Student: The surface this nanobody covers combines part of a helix with neighboring strands and loops. It belongs to a peptidase propeptide and YPEB domain-containing protein from Alphaproteobacteria.

Target sequence: MLKPILCAAALAWAVTPALAADEQDMASAEETAKVAEAIARIGCKPDPQAGVEKERDDLYEVDDAQCEIGQYDIKLNADFVITSMTLD

Starting nanobody: QVQLVESGGGVVQPGRSLRLSCAASGFTISGYLLGWYRQAPGKQRELVASIVVIVGITNYADSVKGRFTISRDNSKNTMYLQMNSLKPEDTAVYYCAKMEFVGGEFVKYWGQGTQVTVSS

This is the structural model for those sequences.
């Protein structure tokens, strides 16, 4: 008794819903390394517990960065250029 | 080949002014934390002033606040220290420094220094 296996190859392009930026608060490991490298040039390191946040695709934030000159919140653009520092 | 070359030191009377320069080569200052340190005979080297060049945030030792001003000119790749109302206790070798965090430590790259002597 042979049952034909109906292989319907439906090529469905599922529209994946775009993930909201609020669902990804942390930078990737690669992005975190580039941010850490950029702030290291100004004598800062990220707080190990806080890490590096990615607010948008074009904004990184380092809360409570530990700097030789004090504790600062630092923002960077998509090119990893420091755009602001605010005394914590 | 990072180099920092200080100039502008000298012998002056109390109450006078000097302006120190730190010419940088081998890197562009705009991406870095720079500072001035000084070392009097028999003392440890101490921070006098620092600047986060790209955002212009400055910091000063309490002993020099209101008398000294750190600044930079990115087009000349040069940092300055304007030293007003000089006192005998300002007598020291002044060093410029590039400061960064590397390998879990603060690392400083020094110039050779310029002597400032304040005496009557």
């Amino acid at each position: 008794m042979l049952k034909p296996i109906l292989c319907a190859a439906a090529l469905a392009w599922a529209v994946t819903p775009a993930l909201a930026a609020d669902e990804q608060d942390m930078a990737s490991a690669e992005e975190t390394a580039k941010v850490a490298e950029a702030i290291a040039r100004i004598g800062c390191k990220p707080d190990p517990q806080a890490g590096v946040e990615k607010e948008r695709d074009d904004l990184y934030e380092v809360d409570d960065a530990q700097c030789e000159i004090g504790q600062y919140d630092i923002k960077l653009n998509a090119d990893f250029v420091i755009t602001s520092m605010t005394l914590d | 080949q990072v180099q920092l070359v200080e100039s502008g030191g000298g012998v002056v009377q109390p109450g006078r002014s000097l302006r120190l320069s730190c010419a940088a080569s081998g890197f562009t200052i705009s991406g870095y934390l720079l500072g001035w340190y000084r070392q009097a005979p028999g003392k440890q080297r101490e921070l006098v002033a620092s600047i986060v060049v790209i955002v212009g945030i400055t910091n000063y030792a309490d002993s020099v606040k209101g008398r000294f001003t750190i600044s930079r000119d990115n087009s000349k790749n040069t940092m300055y220290l304007q030293m007003n109302s000089l006192k005998p206790e300002d007598t020291a070798v002044y060093y410029c420094a590039k400061m960064e965090f590397v390998g879990g430590e603060f690392v400083k790259y020094w110039g050779q220094g310029t002597q400032v002597t304040v005496s009557s």

How do they meet?

Tutor: The binder's CDR1 lies against target R41, I42 and I69, and CDR2 against target I42, I82 and M85. CDR3 reaches the target around A40 to K45 and at C67 and E68. Numbering is sequential along each chain, not an antibody scheme. The structures are computed, so every binding effect is a prediction, not a measurement.

Student: Each design edits the parent sequence, meaning the best binder so far. Binder G31 only grazes target R41 and I42. Does G31W improve or worsen binding?

Tutor: It improves predicted binding and joins the parent sequence. W31 rests on target V81, and binder I54 gains contact with target I82. Covering this hydrophobic patch probably helps.

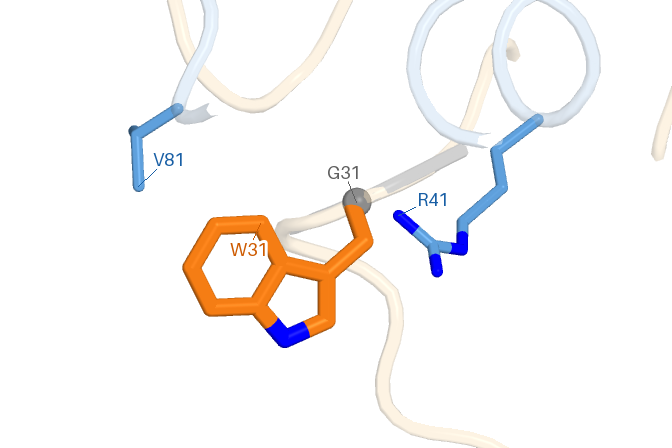
G31W beside target R41 and V81, with the old side chain gray, the new one orange and target residues blue. The close-ups each come from a single predicted structure, whose polar contacts are dashed; the discussion ignores those that don't recur across predictions.

Student: Binder N59 hydrogen-bonds to target Y72. Binder F101 touches target A40, G43 and K45, with a backbone hydrogen bond to A40. Is N59Y+F101I an upgrade?

Tutor: No, it is a predicted sideways move, so the parent sequence stays. Y59 meets target I69, I101 adds target C44, and the binder's G104 backbone bonds to target K45. Other contacts disappear, including binder K108's salt bridge with target E68, so gains and losses may cancel.

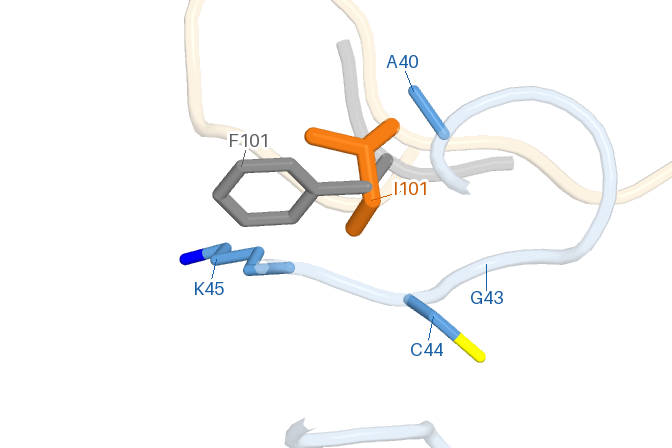
F101I with target A40, G43, C44 and K45.

Student: Binder W31 sits on target V81, and F101 on target A40, G43 and K45. Would I regret ordering W31D+F101V?

Tutor: No, modeled binding improves, and both edits carry forward. D31 only brushes target R41 and I42. V101 keeps the old contacts and adds target C44, while binder G104 and F106 both engage target K45. The smaller valine may let CDR3 settle closer, though this design cannot divide the credit.

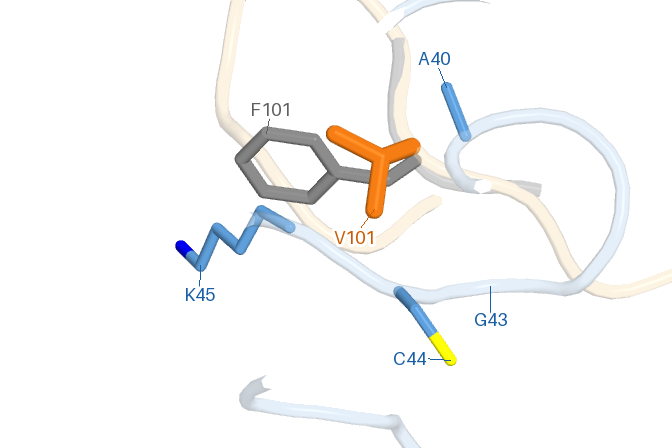
F101V with target A40, G43, C44 and K45.

Student: Binder D31 hardly reaches target R41 and I42. Is D31Y harmful or helpful?

Tutor: Neither; it is predicted to be roughly neutral, and D31 stays. Tyrosine makes the same glancing contacts, so its ring apparently adds little.

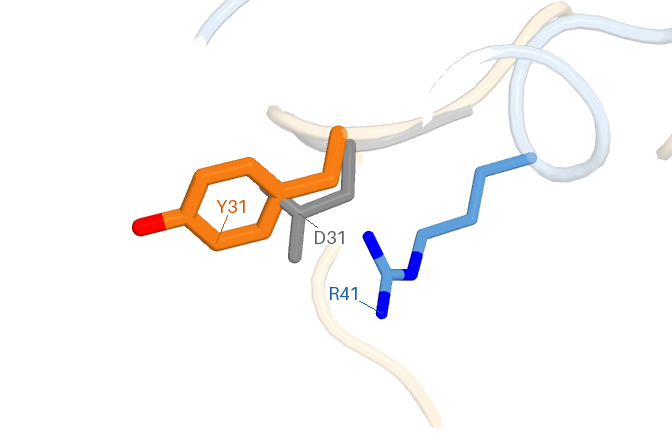
D31Y beside target R41.

Student: Binder E100 leans on target R41, and V101 on target A40, G43, C44 and K45. Does E100W+V101N improve or worsen binding?

Tutor: It worsens predicted binding greatly. W100 still touches R41, and N101 keeps the backbone bond to A40 but loses C44 and K45. Polar asparagine may suit this spot poorly, although tryptophan could share the blame.

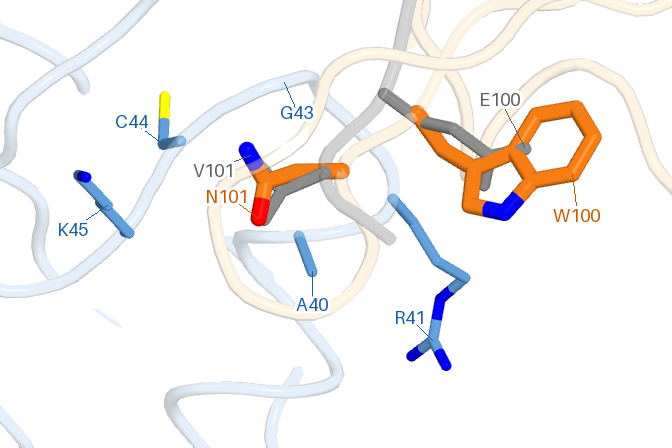
E100W+V101N with target A40, R41, G43, C44 and K45.

Student: Binder Y32 lies against target R41. Is Y32G an upgrade?

Tutor: No, it comes out as a sideways move in the predictions and is not kept. G32 scarcely meets target R41 and I42, and binder L33 loses its backbone hydrogen bond to R41. Both ring and bond seem dispensable.

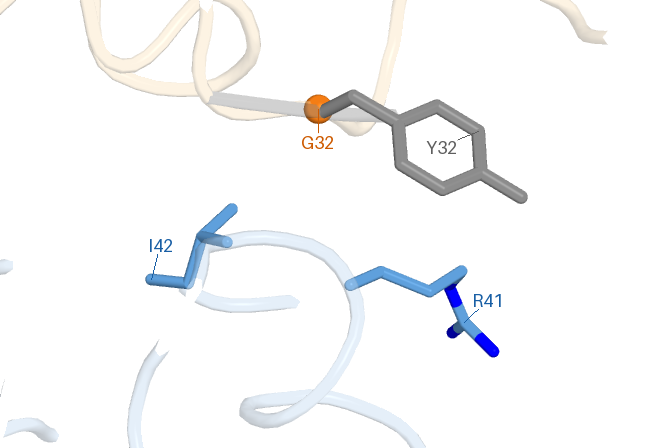
Y32G beside target R41 and I42.

Student: Binder F106 covers target G43, K45, Q66, C67 and E68. Is F106D something I'd regret ordering?

Tutor: Probably; computed binding gets worse. D106 gives up that packing and puts a negative charge near target E68. Lost coverage and repulsion are both plausible causes.

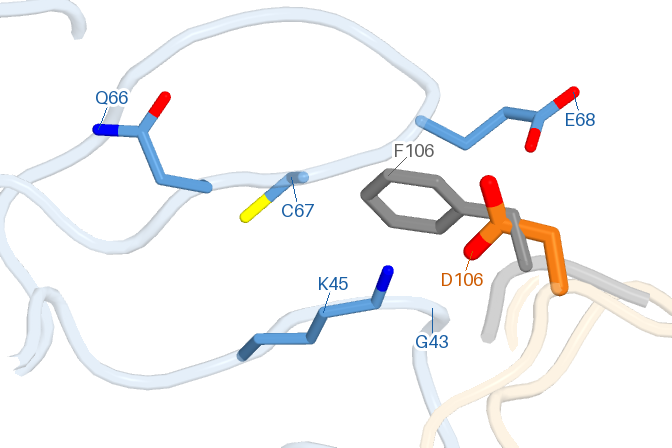
F106D with target G43, K45, Q66, C67 and E68.

Student: Binder L33 touches target I42 and I69 and bonds to the backbone of target R41. Binder S50 just grazes I69. Is L33F+S50R harmful or helpful?

Tutor: Very harmful to the modeled complex. F33 keeps those contacts and adds target E68, while R50 presses against I69. The contacts don't explain the drop; two larger side chains may crowd this area.

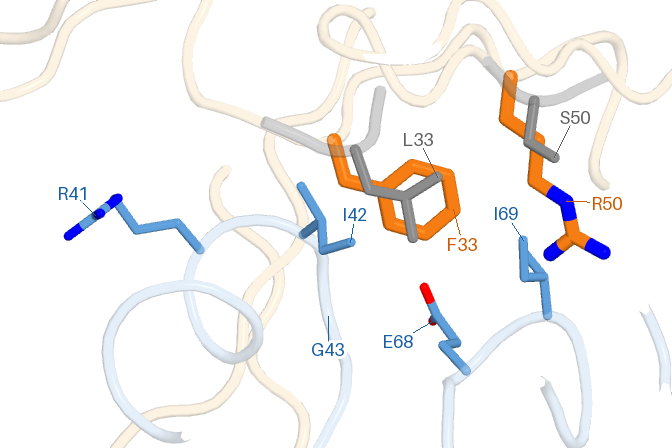
L33F+S50R with target R41, I42, G43, E68 and I69.

Student: Binder V101 fits against target A40, G43, C44 and K45. Does V101I alone improve or worsen binding?

Tutor: It worsens predicted binding sharply. I101 keeps the backbone bond to A40, but both it and binder F106 lose target K45. Isoleucine is just one carbon larger, which suggests a tight fit where hydrophobicity alone is not enough.

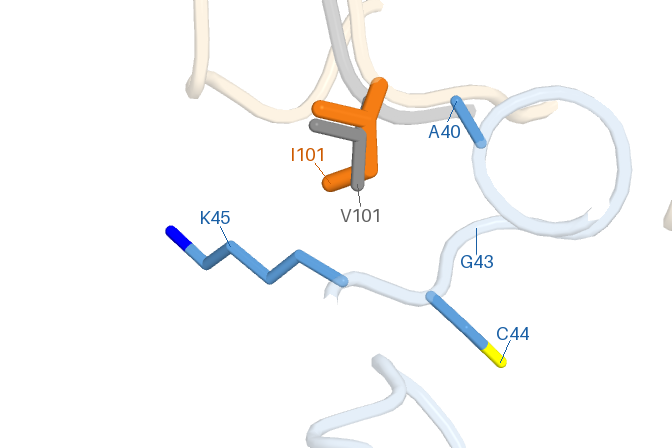
V101I with target A40, G43, C44 and K45.

Student: Binder Y32 touches target R41, while L33 bonds to R41's backbone and covers target I42 and I69. Is Y32L+L33A an upgrade?

Tutor: No, expected binding is about the same, and the parent sequence stands. L32 still meets R41, but A33 retains only I42. Binder D31 gains a salt bridge with R41, and binder M99 gains a backbone bond to target G43 and contact with target E68, perhaps compensating.

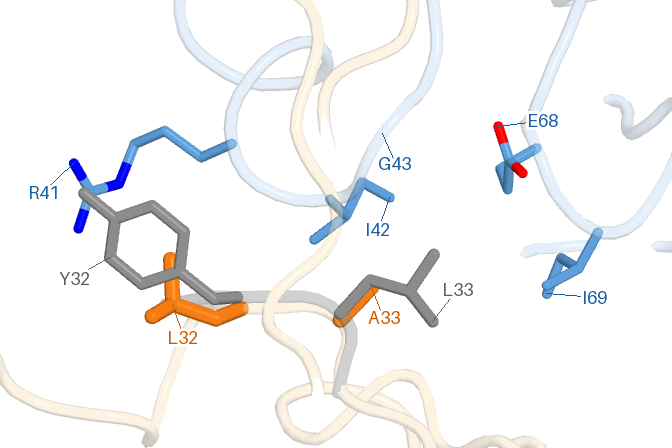
Y32L+L33A with target R41, I42, G43, E68 and I69.

Student: Would I regret Y32W, which enlarges the binder ring resting on target R41?

Tutor: Probably; predicted binding gets worse. W32 still touches R41, but binder E100 no longer does. Binder I54 and V55 also lose target I82 and M85, respectively. The bulkier ring may shift the binder.

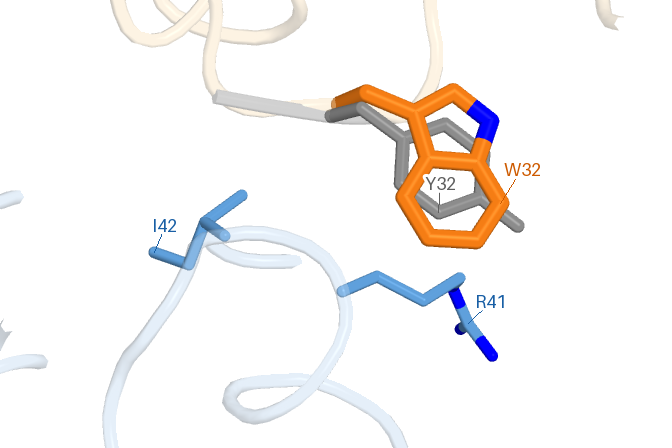
Y32W beside target R41 and I42.

Student: Binder F106 spans target G43, K45 and Q66 to E68. Is F106W harmful or helpful?

Tutor: Neither; it is roughly neutral in the predictions, so F106 stays. W106 loses Q66, keeps the rest and hydrogen-bonds to G43's backbone. Either aromatic ring seems to cover this surface adequately.

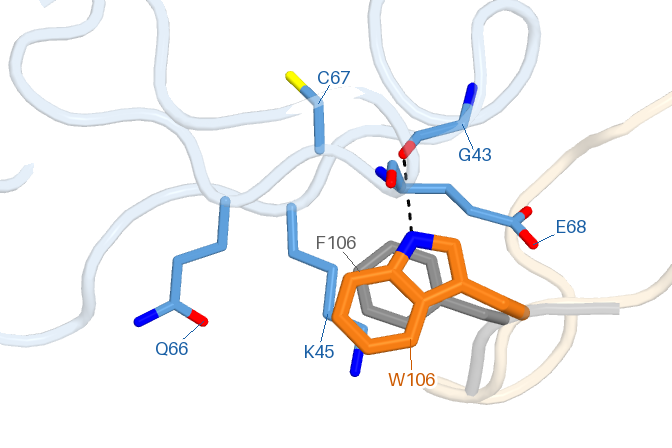
F106W with target G43, K45, Q66, C67 and E68.

Student: Binder V55 nestles against target I82, T83 and M85. Does V55A improve or worsen binding?

Tutor: It worsens modeled binding. A55 only skims I82, and binder I54 loses its contact there too. Alanine is probably too short to cover this largely hydrophobic patch.

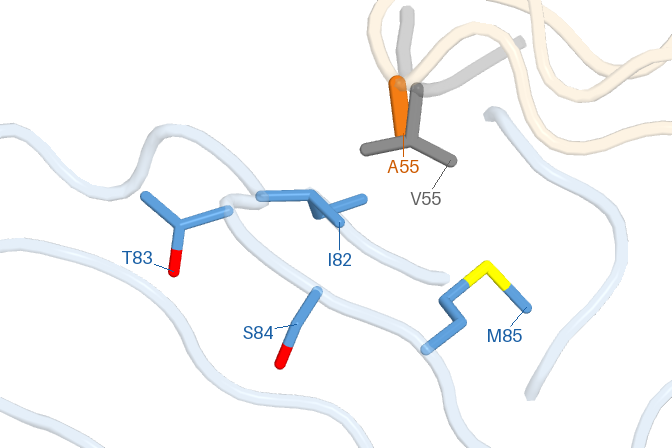
V55A with target I82, T83, S84 and M85.

Student: Binder D31 has only slight contact with target R41 and I42. Is D31S an upgrade?

Tutor: No, it is a predicted sideways move and is not kept. Serine is just as peripheral. Together with D31Y, this suggests a tolerant position in this parent sequence.

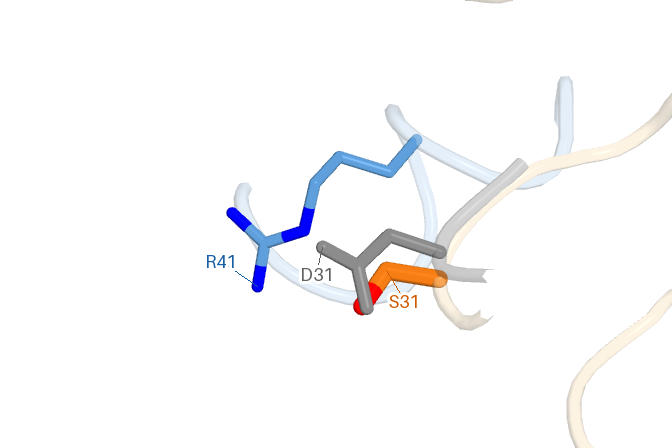
D31S beside target R41.

Student: Would I regret ordering Y32R, replacing the binder tyrosine that lies on target R41?

Tutor: No, it improves predicted binding and enters the parent sequence. R32 lies along R41 despite their like charges. Binder D31 now forms a salt bridge with R41, while binder L33 loses its backbone bond. The bridge may help, but it also appears with Y32L+L33A without a net gain, so it is at most a partial explanation.

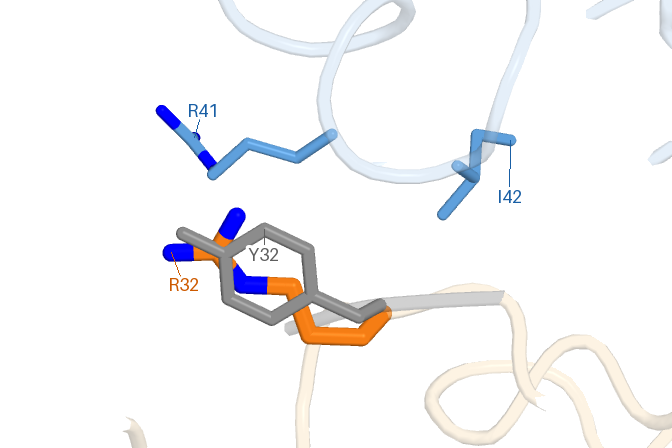
Y32R beside target R41 and I42.

Student: Binder R32 now rests against target R41. Is R32E harmful or helpful?

Tutor: Harmful, by prediction. E32 makes its own salt bridge with R41, but binder D31 loses its bridge. The adjacent acids may compete for one partner, so adding an opposite charge need not pay.

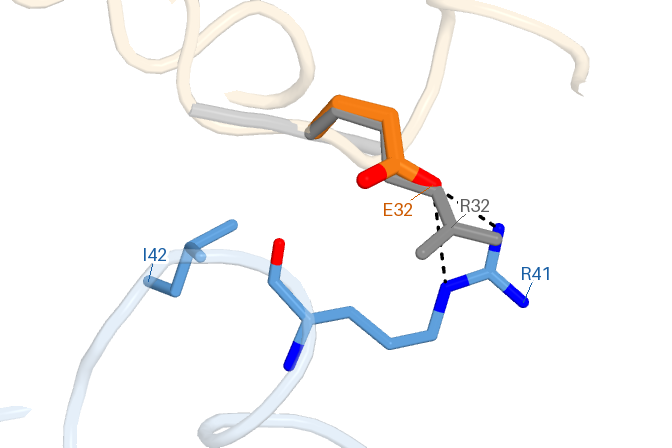
R32E beside target R41 and I42.

Student: Binder R32 touches target R41, and V101 meets target A40, G43 and C44. Does R32I+V101I improve or worsen binding?

Tutor: It worsens predicted binding greatly. The binder cannot be placed reliably, so there are no new contacts to interpret. V101I is a likely contributor, given its effect alone, but R32I may matter too.

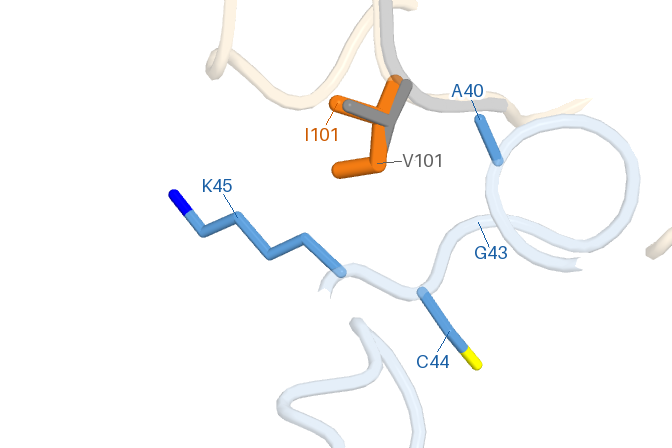
V101I with target A40, G43, C44 and K45.

Student: Binder I54 sits against target I82. Is I54W an upgrade?

Tutor: No, it is a large predicted downgrade. W54 reaches target V81 and hydrogen-bonds to I82's backbone, but binder V55 loses target M85. The big ring may disturb CDR2's fit by more than a new bond can repay.

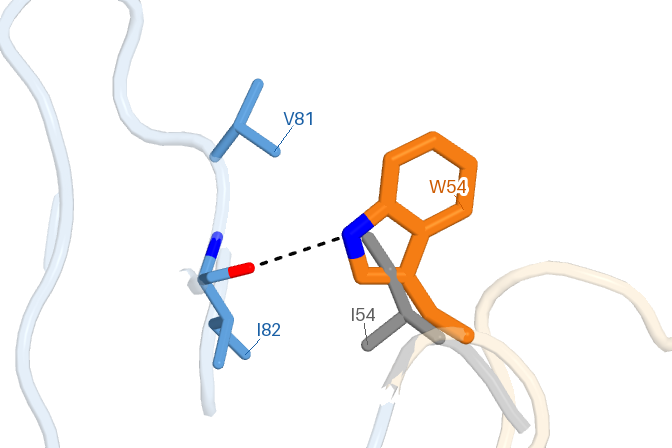
I54W beside target V81 and I82.

Student: Which design comes out best overall?

Tutor: The one carrying G31D+Y32R+F101V relative to the start. It is predicted to bind far better, and its interface is modeled with confidence.

Final sequence: QVQLVESGGGVVQPGRSLRLSCAASGFTISDRLLGWYRQAPGKQRELVASIVVIVGITNYADSVKGRFTISRDNSKNTMYLQMNSLKPEDTAVYYCAKMEVVGGEFVKYWGQGTQVTVSS

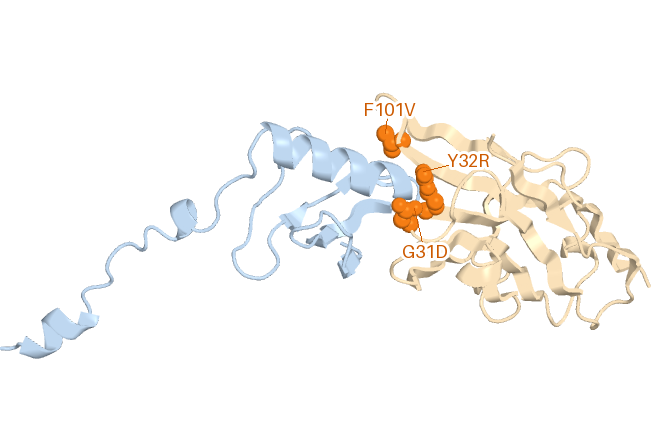
The whole final complex, with the target pale blue, the binder pale orange and side chains that differ from the start as orange spheres.

Student: So what does this target want from a binder?

Tutor: The predictions favor closely fitted hydrophobic side chains. In the binder's CDR3, that means valine at 101 against target A40, G43 and C44, and phenylalanine or tryptophan at 106. In CDR2, they favor isoleucine at 54 and valine at 55 over the patch around target I82 and M85, alongside binder V52 and I57, which go unvaried. Beside target R41, they favor binder R32, with D31 supplying a salt bridge. Binder L33 covers target I42 and I69, while binder N59 and K108 make polar links to target Y72 and E68.

On the binder, the predictions disfavor tryptophan at 32 or 54, glutamate at 32, alanine at 55, isoleucine in place of V101 and aspartate at 106, as well as the pairs E100W+V101N and L33F+S50R. Judge any new contact together with what its neighbors lose.